# Nanobody variants against a Bacillaceae anti-sigma factor antagonist

Target, an anti-sigma factor antagonist from Bacillaceae: MIQLSYSISGEHIVIQLSGDLDIESTELIEQELIPMLEKYQSIRLDFEKVLFVDSSGIGILMFLVQTLQEQNKEITICNVTAEVMEVLKLLQIPEILGESIFA

Starting nanobody, numbered sequentially along the chain: QLQLVESGGGLVQAGGSLRLSCTASGSTIFMGWFRQGPGKEREFVAVILVIGGRTYYVDSVKGRFTISRDNAKNTLYLQMNSLKSEDTAVYYCAALDANNPVGLYWGKGTRVTVSS

All structures and binding effects described here came from computation, and none was measured.

## The hydrophobic patches at target Leu91 and Met62

Step 1. Following V102L, the complex showed weaker predicted binding than the starting design, which remained the running best. Binder Val102 had rested against target Val87 and Leu91, two hydrophobic helix residues, whereas the variant could not be placed reliably. Leucine is also hydrophobic but reaches farther and branches differently, so the difficulty may have been one of shape.

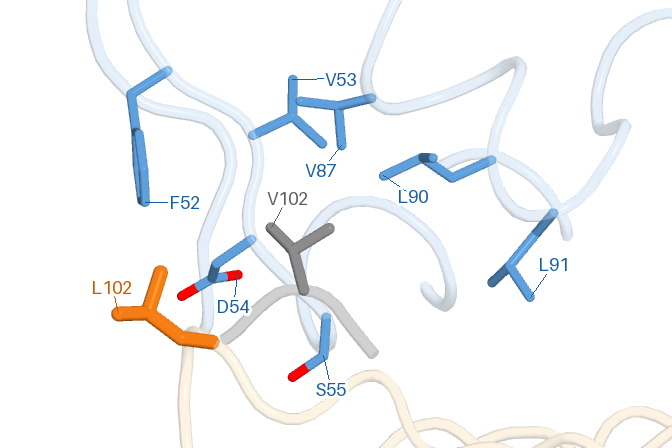
V102L near target Val87, Leu90 and Leu91, with the old side chain in gray, the new one in orange and target residues in blue. Dashes in these pictures mark polar contacts in a single prediction; a bond that most other predictions lack is treated as absent in the text.

Step 2. Set against L49A, the running best was predicted to be much the better binder. Binder Leu49 had covered target Met62 and Phe63, neighbours on a helix. With alanine, no dependable binding arrangement emerged. A lone methyl group was probably too short to reach and bury these large nonpolar side chains.

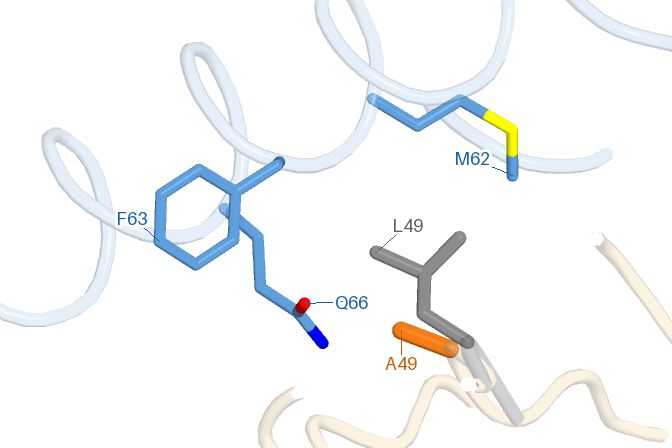
L49A overlaid on the earlier design's pose, beside target Met62, Phe63 and Gln66.

Step 3. According to the structural model, L96V greatly decreased binding. Binder Leu96 had touched target Ser55, Ile58 and Leu91, bridging two helical stretches, and the variant's position on the target was uncertain. Valine keeps the hydrophobic character but is one carbon shorter, which suggests that reach mattered here.

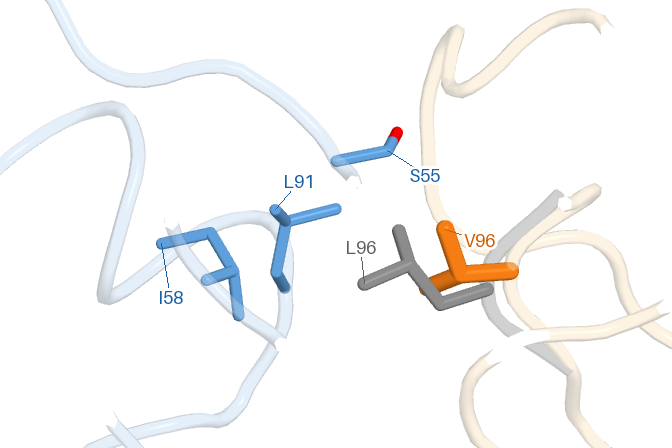
L96V overlaid on the earlier design's pose, with target Ser55, Ile58 and Leu91.

Step 4. I29V+L49D, applied to this binder, yielded a far looser predicted complex. Binder Ile29 had leaned on target Ser55, and binder Leu49 on target Met62 and Phe63, but the new residues' contacts could not be established. Putting a charged aspartate against a nonpolar patch was a plausible cause, although this step alone could not separate the two replacements.

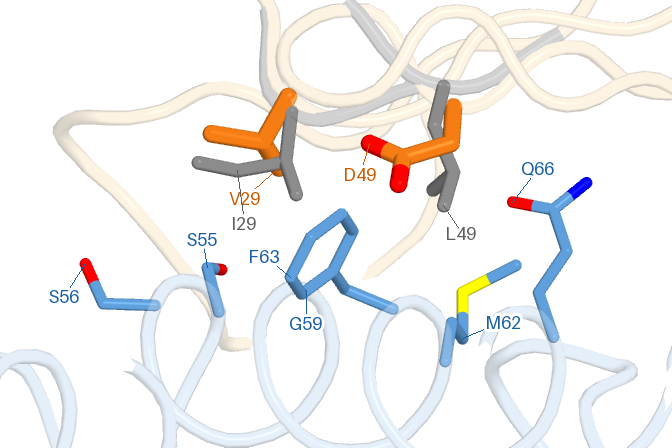
I29V+L49D overlaid on the earlier design's pose, near target Ser55, Met62 and Phe63.

## The polar sites at target Ser55, Gln66 and Glu70

Step 5. For P101R, predicted affinity showed a steep decline from the running best. Binder Pro101 had only grazed target Asp54 and Ser55, so its contacts did not explain the result, and the variant gave no trustworthy structure. Arginine might have paired with the acidic target Asp54, but any such attraction apparently failed to offset the cost of housing a long, charged side chain.

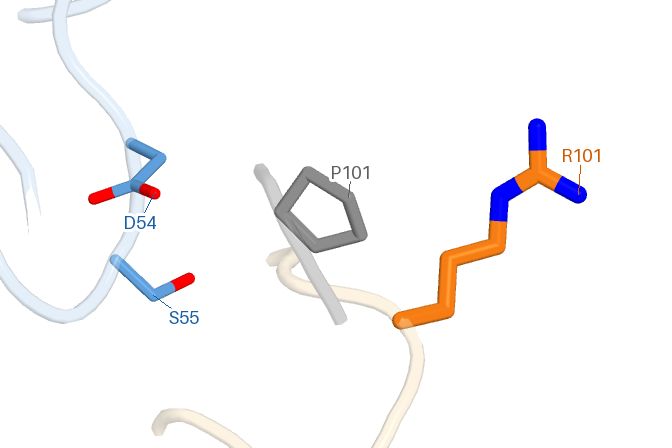
P101R overlaid on the earlier design's pose, next to target Asp54 and Ser55.

Step 6. The outcome of R54K+N100S was a large gain in predicted binding, and both replacements entered the running best. Binder Lys54 kept the arginine's contacts with target Gln66 and Glu70, including the salt bridge to the glutamate, and also reached target Phe63. Binder Asn100 had made a backbone hydrogen bond to target Ser55, while Ser100 had no consistent partner in this model.

Elsewhere, binder Tyr56 gained contact with target Met62 and a hydrogen bond to its backbone, and binder Phe44 lost a backbone hydrogen bond to target Glu95. The slimmer lysine may have let this region seat better while preserving the charge pair, but neither replacement was tested alone.

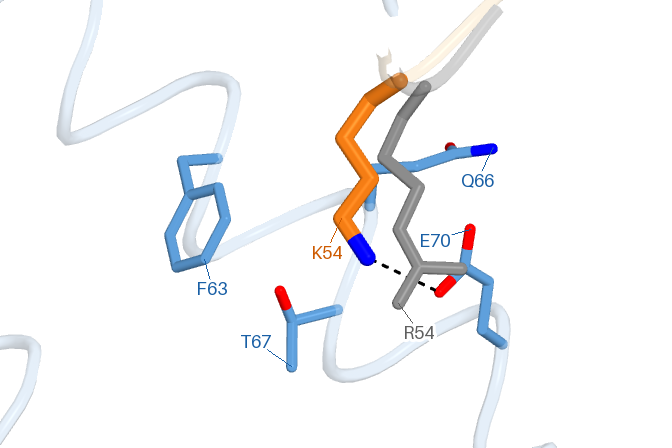
R54K with target Phe63, Gln66, Thr67 and Glu70.

Step 7. Following K54Q, the modelled complex showed impaired binding, so lysine was retained. Binder Gln54 still lay against target Phe63 and Gln66, but lost both the contact and the salt bridge with target Glu70. Because glutamine is polar but neutral, the comparison suggested that a positive charge within reach of the glutamate was useful.

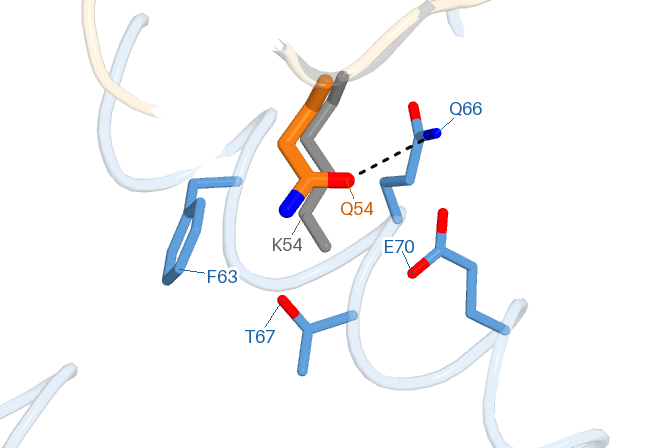
K54Q with target Phe63, Gln66, Thr67 and Glu70.

Step 8. Compared with I29L+N99Y, the running best was expected to bind far better. Binder Ile29 had sat against target Ser55, which binder Asn99 only brushed, and the model offered no reliable contacts for their replacements. Either the altered branching at position 29 or the bulky ring at 99 could have disturbed the binder loops gathered around this small residue.

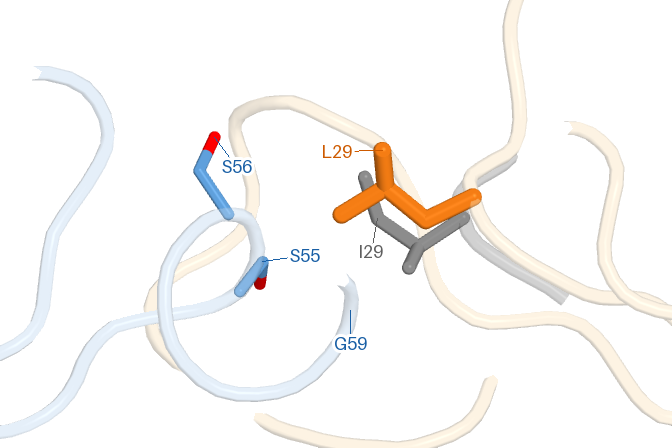
I29L beside target Ser55, Ser56 and Gly59.

Step 9. According to the structural model, Y56P+L104V sharply decreased binding. Binder Tyr56 had spread across target Met62, Gln66, Ile96 and Leu97 and hydrogen-bonded to the methionine's backbone. Binder Leu104 had met target Leu91 and Gln92. The variant found no convincing placement. Proline removes the ring and hydroxyl and can distort a strand, while valine shortens a hydrophobic side chain, so either or both could have been responsible.

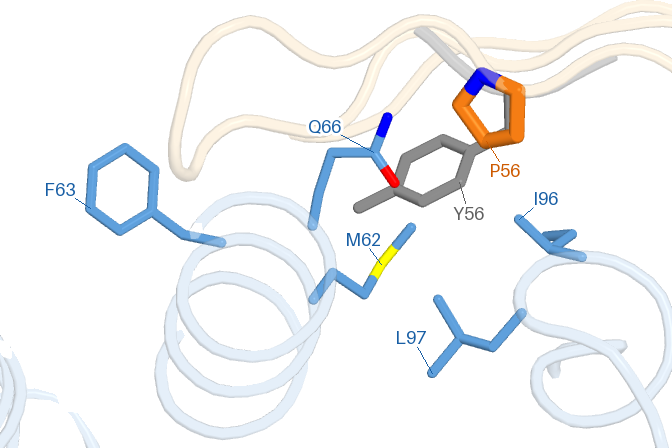
Y56P overlaid on the earlier design's pose, among target Met62, Gln66, Ile96 and Leu97.

## The surface between target Asp54, Phe63 and Val87

Step 10. P101I, applied to the running best, yielded a tighter predicted binder and was carried forward. Binder Pro101 had made no lasting contact, whereas Ile101 settled against target Asp54, Ser55, Val87 and Leu91. Its binder neighbour Val102 gave up contacts with target Asp54 and Leu91. The branched hydrocarbon at 101 appeared to fill this partly hydrophobic site better than Val102 had from the adjacent position.

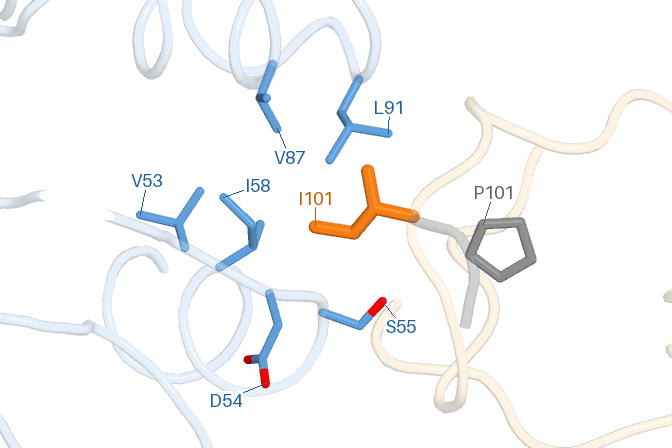
P101I among target Asp54, Ser55, Val87 and Leu91.

Step 11. For L49G+S100Y, computed affinity fell far below that of the running best. In that design, binder Leu49 covered target Met62 and Phe63, and binder Ser100 now made a backbone hydrogen bond to target Ser55. How the variant would sit was unresolved. Removing the side chain at 49 fitted the loss seen with alanine, although a large tyrosine at 100 may have added to it.

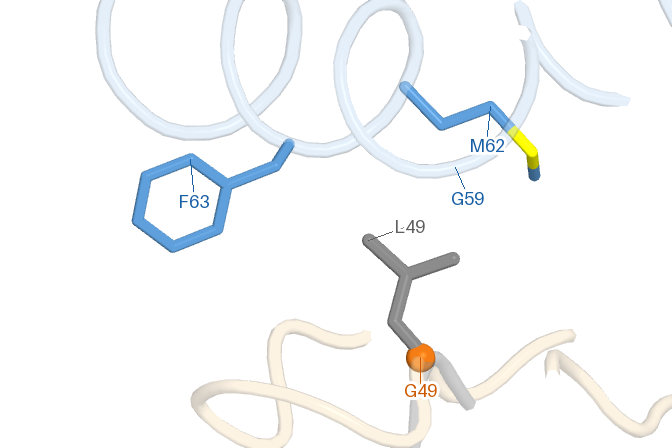
L49G overlaid on the earlier design's pose, facing target Gly59, Met62 and Phe63.

Step 12. The outcome of I29V was a gain in predicted binding, and the variant became the running best. Binder Val29 touched target Ser55 just as isoleucine had, so the contacts did not explain the gain. The smaller side chain may simply have fitted more easily. The result also pointed to L49D as the likelier source of the loss in step 4, though the rest of the binder had changed since then.

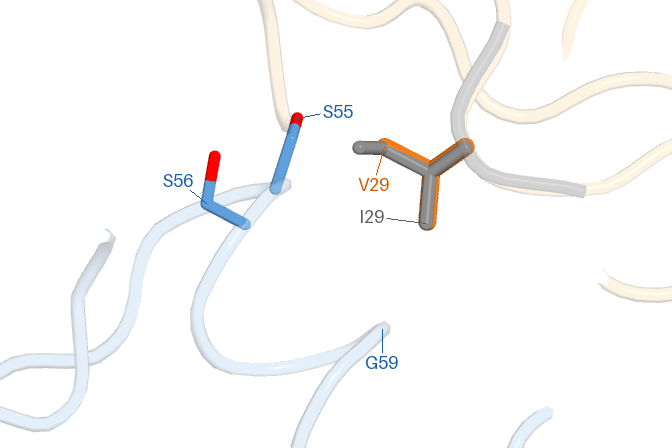
I29V beside target Ser55, Ser56 and Gly59.

## The flanks at target Leu91, Gln92 and Gln66

Step 13. Following L104S, the complex showed severely impaired binding in the prediction. Binder Leu104 had contacted target Leu91 and Gln92, but Ser104 reached only the leucine. A small polar side chain was probably poor cover for that hydrophobic residue.

Contacts shifted elsewhere too. Binder Phe30 and Phe34 picked up target Leu91, and binder Arg42 gained a backbone hydrogen bond to target Gln92. However, binder Phe34 left target Ile96, and hydrogen bonds from binder Phe44 to target Glu95 and from binder Tyr56 to the backbone of target Gln66 disappeared. Binder Leu104 may therefore have helped position the wider interface.

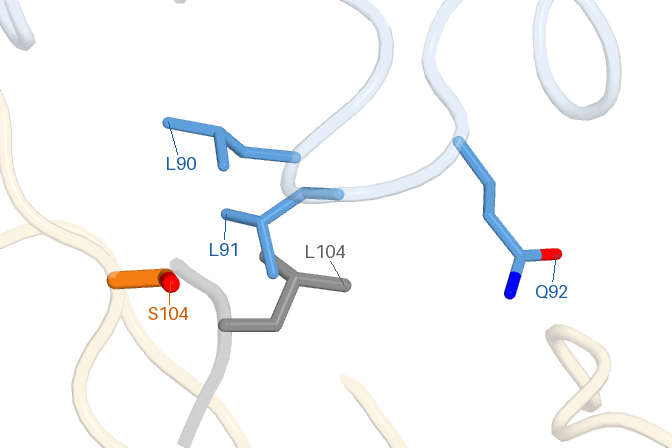
L104S with target Leu90, Leu91 and Gln92.

Step 14. Against L49T+T55A, the running best remained by far the better predicted binder. Binder Leu49 had lain on target Met62 and Phe63, and binder Thr55 had made a backbone hydrogen bond to target Gln66. The variant's modelled complex was too uncertain to interpret. Alanine can in principle keep a backbone bond, so the shorter, more polar threonine at 49 seemed the likelier cause, but the two effects were not separated.

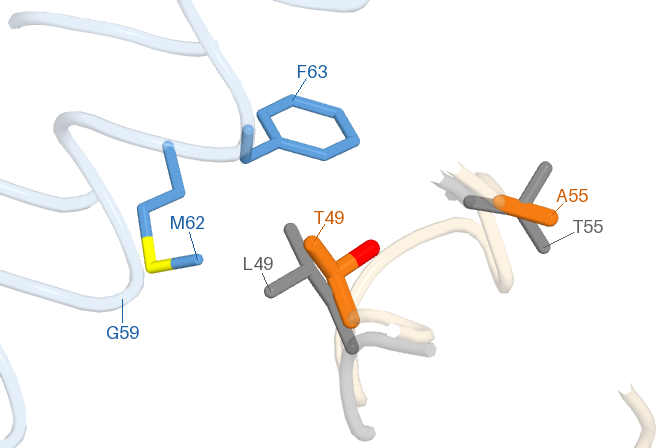
L49T+T55A overlaid on the earlier design's pose, near target Gly59, Met62 and Phe63.

Step 15. According to the structural model, I101F decreased binding, and isoleucine stayed. Binder Phe101 kept the contacts with target Asp54, Ser55, Val87 and Leu91 and extended to target Val53. Touching more of the target was thus no guarantee of a better prediction. The rigid, flat ring may have matched the site less well than the compact isoleucine.

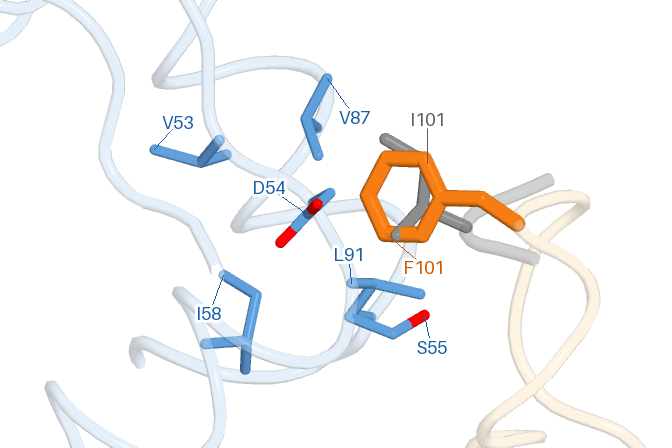
I101F among target Val53, Asp54, Ser55, Val87 and Leu91.

Step 16. G103L, applied to the running best, yielded a much looser predicted binder. Binder Gly103 had skimmed target Leu90 and Leu91, and Leu103 managed only a glancing contact with the latter. Meanwhile, binder Ile101 lost target Asp54, Ser55 and Val87, and binder Val102 returned to target Asp54 and Leu91. Glycine allows backbone angles that other residues resist, and it probably supported the loop shape that presented Ile101 to the target.

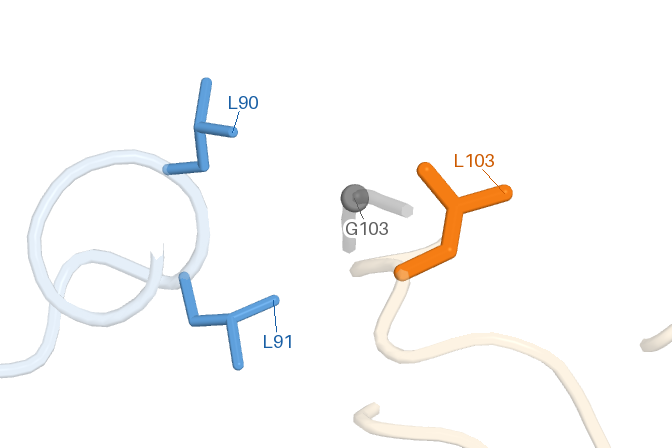
G103L next to target Leu90 and Leu91.

## The whole interface

The best design in the series carried I29V+R54K+N100S+P101I and was predicted, with a confidently modelled interface, to bind far better than the starting nanobody.

Its sequence: QLQLVESGGGLVQAGGSLRLSCTASGSTVFMGWFRQGPGKEREFVAVILVIGGKTYYVDSVKGRFTISRDNAKNTLYLQMNSLKSEDTAVYYCAALDANSIVGLYWGKGTRVTVSS

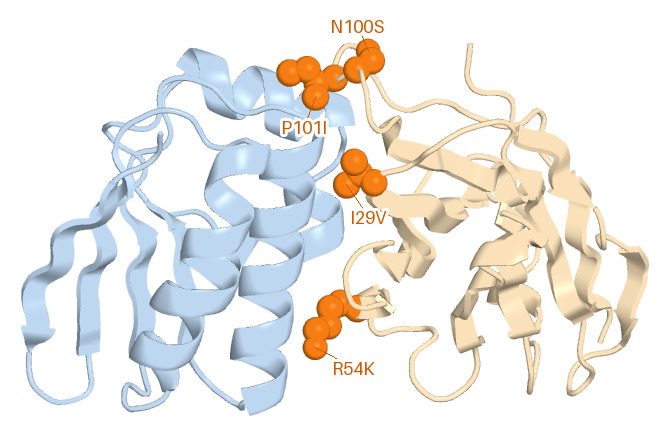
The whole final complex, with the target in pale blue, the binder in pale orange and the side chains that differ from the start as orange spheres.

The predictions favored hydrophobic side chains of well-matched size against the target's helices. These were binder Leu49 on target Met62 and Phe63, binder Leu96 on target Ile58 and Leu91, binder Ile101 on target Val87 and Leu91, and binder Leu104 on target Leu91 and Gln92. Binder Phe30, Phe34, Phe44, Val47 and Tyr56 surrounded target Ile96, although only the tyrosine was varied, and never alone.

At the polar sites, the predictions favored a positive side chain at binder position 54, opposite target Glu70, with lysine in the best design. Target Ser55 was met by a compact valine at binder position 29 and by backbone hydrogen bonds from binder Asp97 and Ser100.

The binder changes that the predictions argued against were shortening the leucines at 49 or 96, making 104 small and polar, neutralizing 54, placing arginine or phenylalanine at 101, and putting leucine at 102 or in place of Gly103. Added bulk was favored only where it appeared to fit the target's surface, as isoleucine did at 101.